# A nanobody against a four-helix bundle

The target was a four-helix bundle protein from the Microgenomates group, or possibly one domain of it. The site was a mostly helical surface, with nonpolar patches set among charged and polar side chains.

Target sequence: MIKNIDLVLDISVNLARVSDWVLSKSQHKQQRMDQFLKETEGFLLNLSTRTVPSRFQPTLRHFQKEFQQLLDEKNETNKNDWAEKALTWANILQHRAKFA

Starting nanobody: QVKLQESGGGLVQPGGSLRLSCASSVPISSFYYMGWYRQAPGKQRELVAGIYRSGRTFYADSVKGRFTISRDDAKNTVFLQMNSLTTEDTAVYYCNAETARNFKFDDYWGQGTQVTVSS

The two are predicted to dock like this:
């Protein structure tokens, strides 16, 4: 069974990766970006079925909402602004993973 | 220097099995992600399977249920077990590994190993 902290760190790294690649025109990187977003949904779903400490619950709720907005806005928002939001959440989750 | 070396490719009949290996010159625990890609002649390289440092795996839809990715940290090796092979699986298979230290990403690739599925 994958630990809560490891799921959160996987999400964090995936967000940083897609932030880096959202402006890339490489087909190989675009395929990887789409796969990482798909896997991030899976990690988040897995995490949402678990008992997490009360200290982490607000972070999880906020991220669940914001990640859905990121997915919905991917093709409708300035790519630089999208990348900034994704990286911001990567940093938040990296910092707070210890509370998961 | 990080070096990745694939092995285990070859010629196999449809329905057969192969096991690919990707040996790393450094501990594989240092990579957040390792994976396999393949490229058939005249096609773009496509993602096949991956494994995160956490142990979580993922697979392309075309190989789910037939391929299994695994890791052996003591041997610094990642494996791809390929079962029920079809001619559509014919390709050069590449090992890929990524580091992510403080969100600085480095990609490493092996040279590839040929898999040919033919009667």
């Amino acid at each position: 069974m994958i630990k809560n902290i490891d799921l959160v760190l996987d999400i964090s790294v995936n967000l940083a990766r897609v932030s880096d690649w959202v402006l890339s025109k490489s087909q190989h990187k675009q395929q990887r970006m789409d796969q990482f977003l798909k896997e991030t949904e899976g990690f988040l779903l897995n995490l949402s079925t678990r008992t997490v400490p009360s200290r982490f619950q607000p972070t999880l709720r906020h991220f669940q909402k914001e990640f859905q907005q990121l997915l919905d806005e991917k093709n409708e928002t300035n790519k630089n602004d999208w990348a900034e939001k994704a990286l911001t959440w990567a940093n938040i989750l990296q910092h707070r993973a210890k509370f998961a | 220097q990080v070096k990745l070396q694939e092995s285990g490719g070859g010629l196999v009949q449809p329905g057969g099995s192969l096991r690919l290996s990707c040996a790393s010159s450094v501990p594989i625990s240092s990579f957040y992600y390792m994976g396999w890609y393949r490229q058939a002649p005249g096609k773009q390289r496509e993602l096949v399977a991956g494994i995160y440092r956490s142990g979580r795996t993922f697979y392309a839809d075309s190989v789910k249920g037939r391929f299994t990715i695994s890791r052996d940290d003591a041997k610094n090796t990642v494996f791809l077990q390929m079962n029920s092979l079809t001619t559509e699986d014919t390709a050069v298979y590449y090992c890929n590994a990524e580091t992510a230290r403080n969100f600085k990403f480095d990609d490493y690739w092996g040279q590839g190993t040929q898999v040919t599925v033919s009667s």

Positions are numbered sequentially along each chain, with no antibody numbering scheme. Every structure and every effect on binding here came from computation, not experiment. Each variant was compared with the parent sequence, meaning the best design up to that point.

## CDR1 and CDR3 along the helices

The first variant combined Y to I at position 33, A to Q at 100, F to Y at 103 and F to W at 105. Set against the parent sequence, its predicted binding was inferior, and it had no reliable pose. Binder F103 had nestled against target A16, L87, A90, N91 and Q94, and F105 against A16 and R17. Larger, more polar rings may have fitted poorly there.

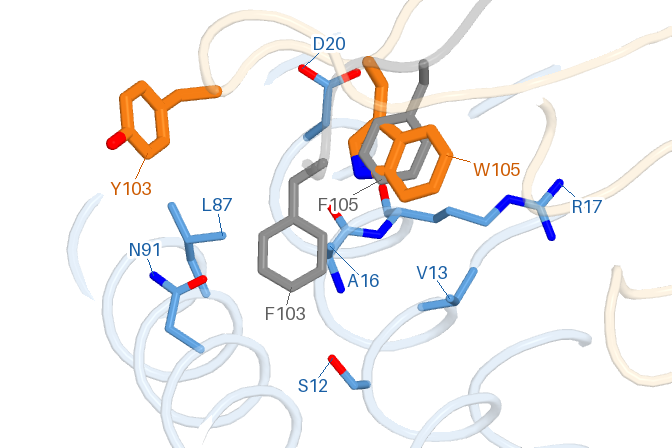
F to W at 105 and F to Y at 103 near target A16, R17 and L87, with old side chains gray, new ones orange and target residues blue. Each close-up shows one of several predicted models, with close polar atoms joined by dashes; the description keeps to bonds found in a majority of the models.

Next came Y to N at position 32, N to S at 96, E to V at 98 and D to Q at 107: predicted binding went down, again without a trustworthy pose. Binder E98 had formed salt bridges with target R17 and R32, which valine cannot do, and binder Y32 had covered target V13.

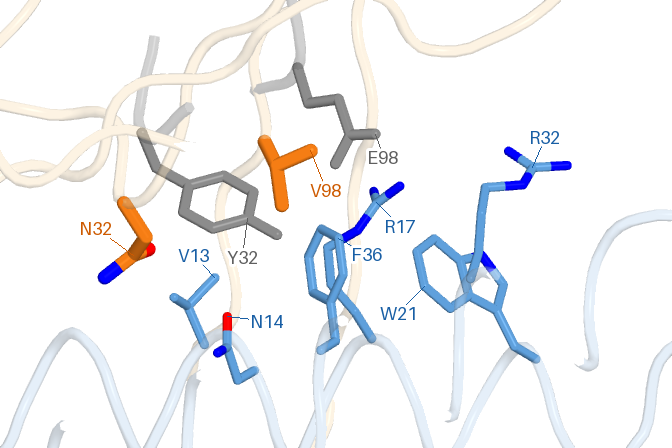
Y to N at 32 and E to V at 98 near target V13, R17 and R32.

For N to G at position 102 with F to E at 105, the predicted call was much stronger binding, and this became the parent sequence. Neither new residue held a steady contact, and binder F103 and position 105 both left target A16. In the shifted pose, however, binder Y33 hydrogen-bonded to target Q35, R56 reached target L7, and D106 paired with target K29. The benefit was probably indirect.

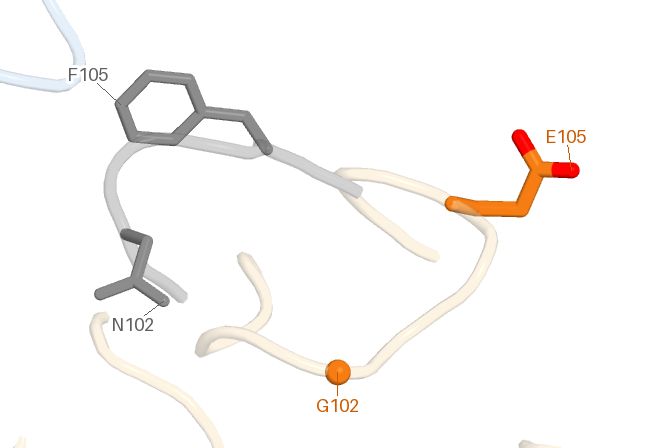
F to E at 105 and N to G at 102, with the old binder laid onto the new pose and no target residue close enough to draw.

## CDR2 and the end of CDR3

Introducing Y to W at position 32, Y to H at 52, E to F at 98 and T to Y at 99 sharply lowered predicted affinity and left the pose uncertain. Binder Y52 had hydrogen-bonded to target Q35 and E39, which the shorter histidine might not reach. Phenylalanine at 98 also removed the charge that paired with target R32.

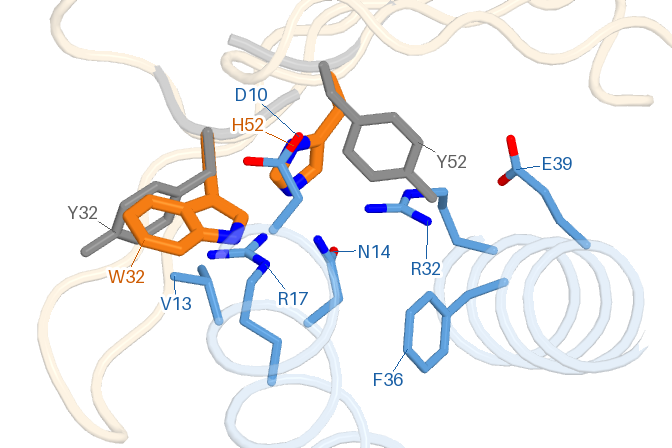
Y to H at 52 and Y to W at 32, laid onto the earlier pose, near target V13, N14 and E39.

With E to F at position 105 and D to E at 107, the modelled interaction was badly undermined. Binder F105 lay against target V13, A16 and R17, while position 107 traded a hydrogen bond to target H28 for a salt bridge with R32. Both looked favorable, but the pose moved and binder Y33 lost target R32 and Q35.

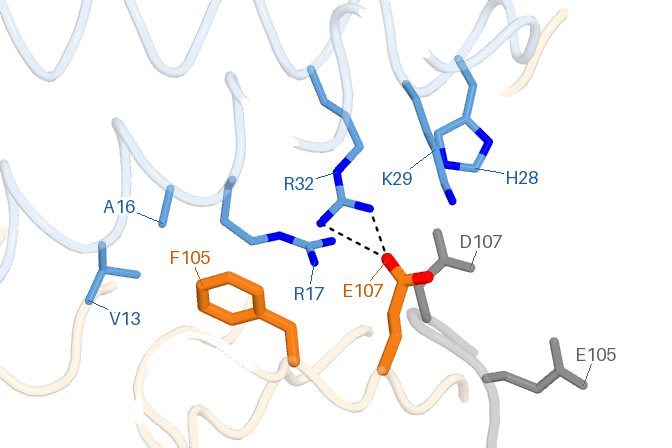
D to E at 107 and E to F at 105 near target A16, R17, H28 and R32.

The variant with Y to W at position 52 and F to L at 58 was expected to bind far less tightly, and no dependable pose emerged. Tryptophan lacks the hydroxyl that tyrosine offered target Q35 and E39, and leucine lacks the flat ring that binder F58 had laid across them.

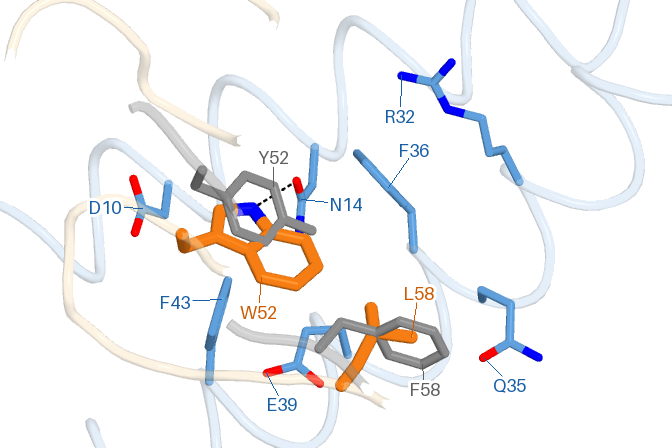
Y to W at 52 and F to L at 58 near target Q35, F36 and E39.

Pairing F to L at position 58 with D to N at 107 gave predicted binding far inferior to the parent sequence. Binder L58 kept target E39 but lost Q35, and N107 gave up the hydrogen bond to target H28. Hydrogen bonds from binder Y33 and Y52 also went, suggesting that the smaller side chain at 58 supported its neighbors less well.

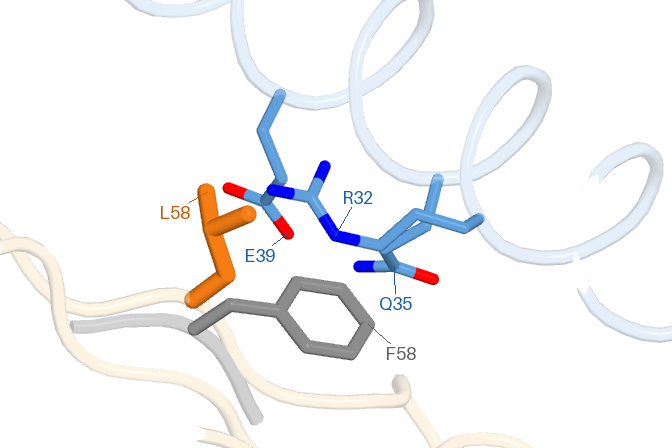
F to L at 58 near target R32, Q35 and E39.

Then came Y to N at position 33 and Y to H at 52: predicted binding fell steeply, with no credible pose. Both binder tyrosines had hydrogen-bonded to target Q35, and Y33 had also leaned on target R32. The replacements were polar too, but perhaps too short.

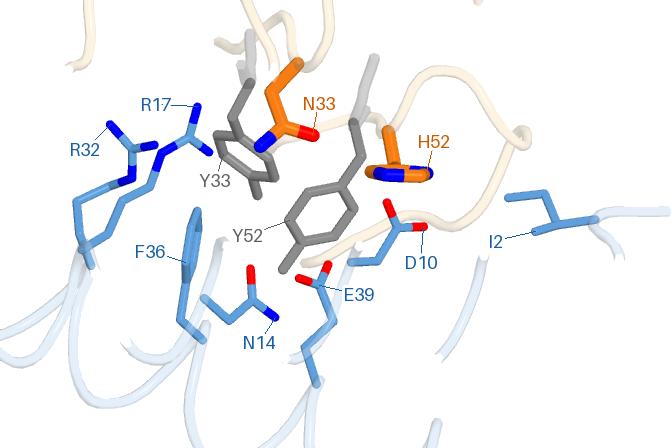
Y to H at 52 and Y to N at 33 near target R32, F36 and E39.

For E to F at position 105 with D to E at 106, the prediction was much weaker binding. Binder F105 again found target V13, A16 and R17, but E106 did not keep the salt bridge to target K29, despite carrying the same charge. The pose shifted, and the hydrogen bonds from binder Y33 and D107 disappeared.

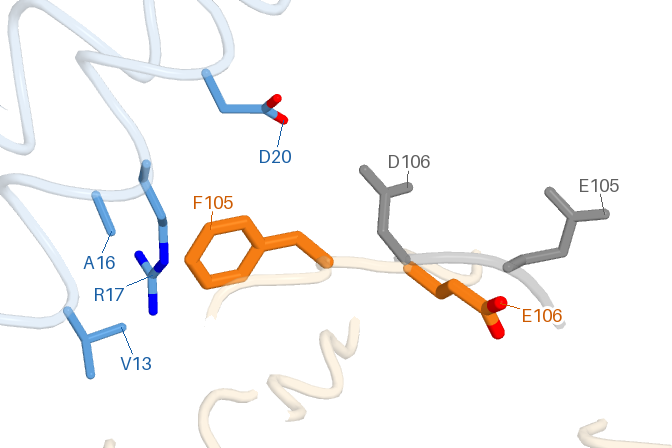
E to F at 105 and D to E at 106 near target V13, A16 and R17, with the old binder laid onto the new pose.

## Around target D10 and E39

Introducing Y to D at position 33, R to H at 56, F to T at 58 and D to L at 107 greatly lowered predicted affinity. Binder D33 paired with target R17 instead of R32 and Q35, and H56 moved from target L7 to I2 and F43. T58 lost target Q35, and L107 only grazed H28. The shifted framework also lost hydrogen bonds to target Q27 and Q31, so the new contacts apparently did not repay the old.

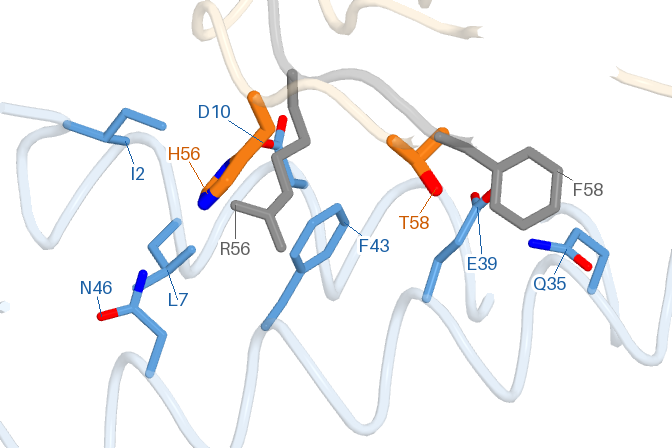
R to H at 56 and F to T at 58 near target I2, Q35, E39 and F43.

With Y to K at position 52, R to S at 53, E to F at 105 and D to E at 106, the computed interaction was severely weakened. Binder K52 hydrogen-bonded to target N14, lay against F36 and formed a salt bridge with E39, while F105 met target R17 and D20. Against that, the binder lost its links from 106 to target K29, Y33 to Q35 and S54 to D10.

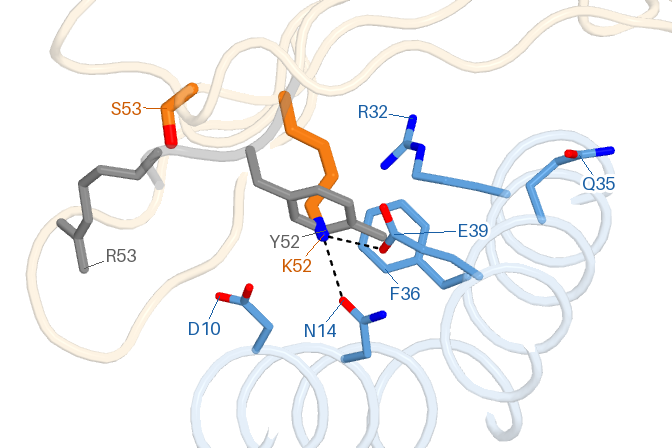
Y to K at 52 and R to S at 53 near target N14, F36 and E39.

The variant with S to T at position 54, R to S at 56, F to M at 58 and D to S at 107 was expected to bind much less tightly, and could not be placed with confidence. All four original residues had touched the target, at D10, L7, Q35 with E39, and H28 respectively, so no single culprit stood out.

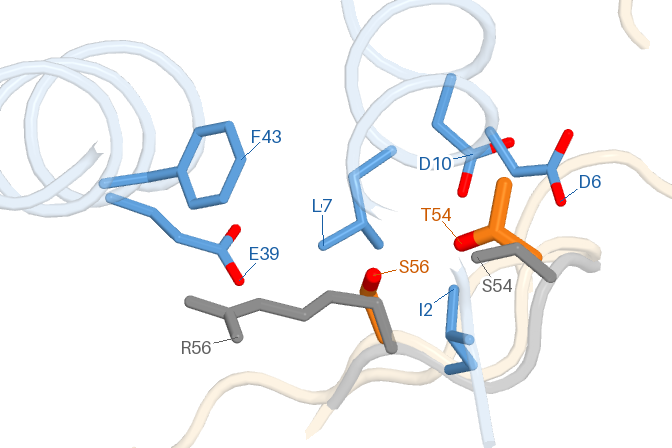
S to T at 54 and R to S at 56, laid onto the earlier pose, near target L7, D10 and E39.

Y to N at position 52 with D to G at 107 gave predicted binding indistinguishable from the parent sequence, which stayed in place. Binder N52 kept a hydrogen bond to target E39, while G107 lost H28. In the shifted pose, binder Y32 settled against target D10 and N14, possibly offsetting the losses.

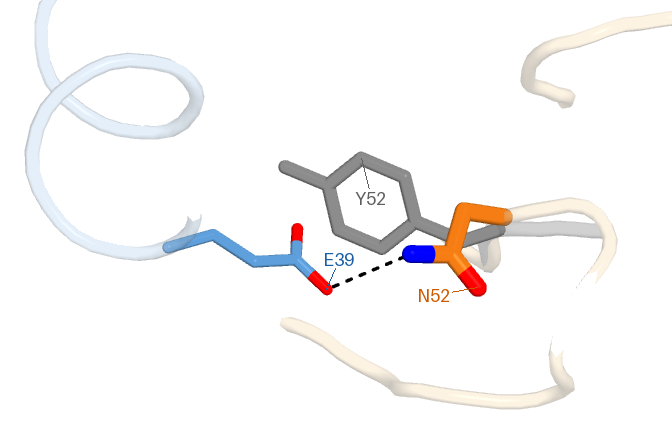
Y to N at 52 near target E39, with the old binder laid onto the new pose.

Next were Y to L at position 52 and S to T at 54: predicted binding went down. Binder T54 kept the hydrogen bond to target D10, but L52 merely brushed target N14. Leucine cannot hydrogen-bond through its side chain to target Q35 or E39, making it the likelier cause.

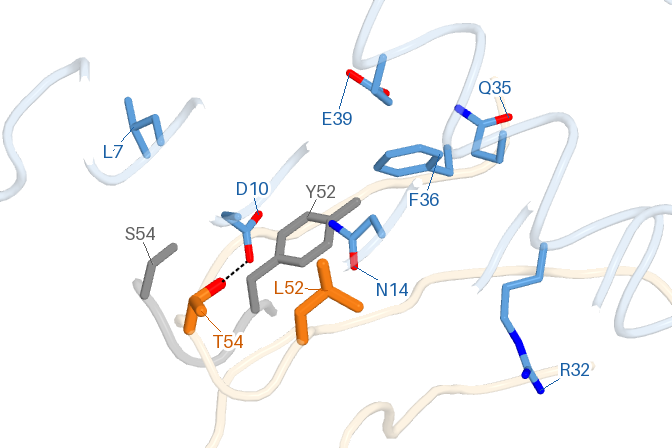
Y to L at 52 and S to T at 54 near target D10, N14 and E39.

For Y to F at position 33, S to A at 54, R to K at 56 and N to K at 96, the predicted call was far weaker binding, with an unresolved pose. The first two mutations each removed a hydroxyl from a residue that had hydrogen-bonded to the target, at Q35 and D10 respectively.

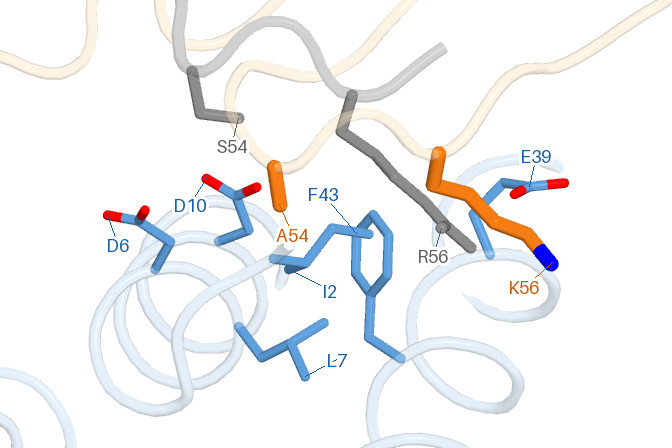
R to K at 56 and S to A at 54 near target L7, D10 and E39.

## CDR3 and CDR2 across the site

Introducing F to L at position 103 and D to E at 107 raised predicted affinity, and both were carried forward. Binder E107 kept the hydrogen bond to target H28 and also rested against it, while the D106 backbone gained a hydrogen bond to target R17. Position 103 had no steady contact before or after. E107 had earlier appeared in a poor variant alongside F105, so its value probably depended on the rest of the loop.

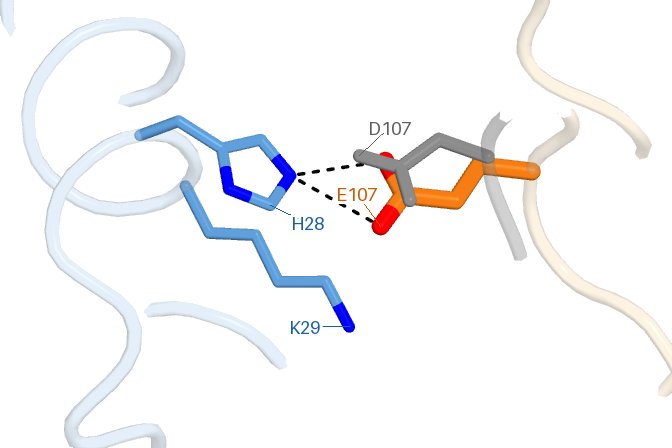
D to E at 107 near target H28 and K29.

With Y to K at position 52, N to Q at 96, K to V at 104 and E to F at 105, the modelled interaction was reinforced, giving a new parent sequence. Binder K52 gave up target D10 and Q35 but engaged N14, F36 and E39, the last through a salt bridge. F105 covered target V13, A16 and R17, while Q96 and V104 made little or no contact. As the pose shifted, binder Y32 hydrogen-bonded to target R17, and Y33 switched its hydrogen bond from target Q35 to R32.

K52 and F105 had fared badly together before. This time binder R53 and D106 were intact and CDR3 differed elsewhere, but the contacts did not reveal which difference mattered.

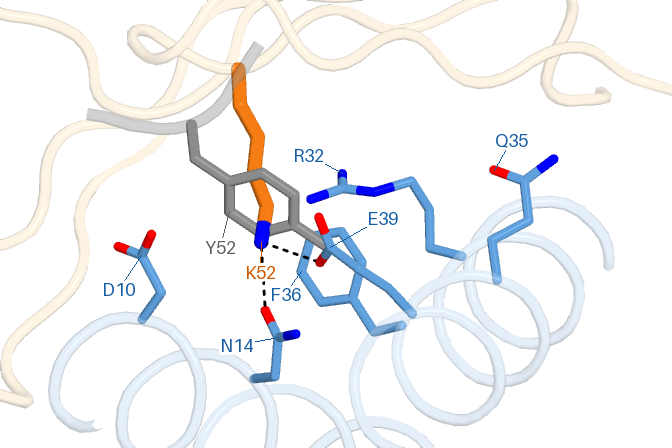
Y to K at 52 near target N14, F36 and E39.

The variant with R to S at position 56 and R to E at 101 was expected to bind less tightly. Binder R56 had lain against target F43 and formed a salt bridge with E39, whereas serine only skimmed Q35 and E39. Position 101 had no steady contact either way, so the lost arginine at 56 was the likelier cause, although the pose also moved and binder Y33 and Y37 lost their hydrogen bonds to target R32.

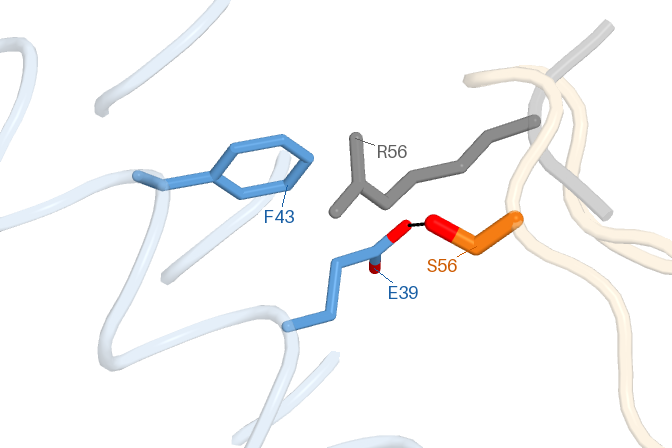
R to S at 56 near target E39 and F43.

## The whole interface

The best design carried K52, Q96, G102, L103, V104 and E107, with position 105 back at its original phenylalanine. It was predicted to bind far better than the start, with a confidently modelled interface.

Final nanobody: QVKLQESGGGLVQPGGSLRLSCASSVPISSFYYMGWYRQAPGKQRELVAGIKRSGRTFYADSVKGRFTISRDDAKNTVFLQMNSLTTEDTAVYYCQAETARGLVFDEYWGQGTQVTVSS

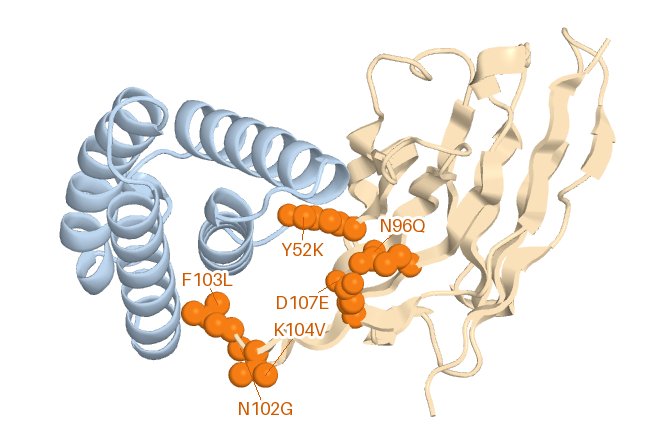
The final complex, with the target pale blue, the binder pale orange and side chains that differ from the start as orange spheres.

Mutations always came in groups, so preferences at single positions remain inferences. Around target E39, the predictions favored long, positive side chains at binder 52 and 56, and a phenylalanine at 58 across target Q35, F36 and E39. Around target R17 and R32, they favored glutamate at binder 98 and tyrosines at 32 and 33.

In the final pose, nonpolar L103 and F105 covered target V13 and A16, although F105 appeared in an improvement only with the later CDR3. Framework Y37, Q44 and L47 held the target's stretch from Q27 to R32.

The predictions argued against replacing binder Y32, Y33, R56, F58 or E98, against leucine, tryptophan or histidine at 52, and against lengthening D106. They favored combinations that suited the whole pose, since an attractive new contact often came at the cost of others.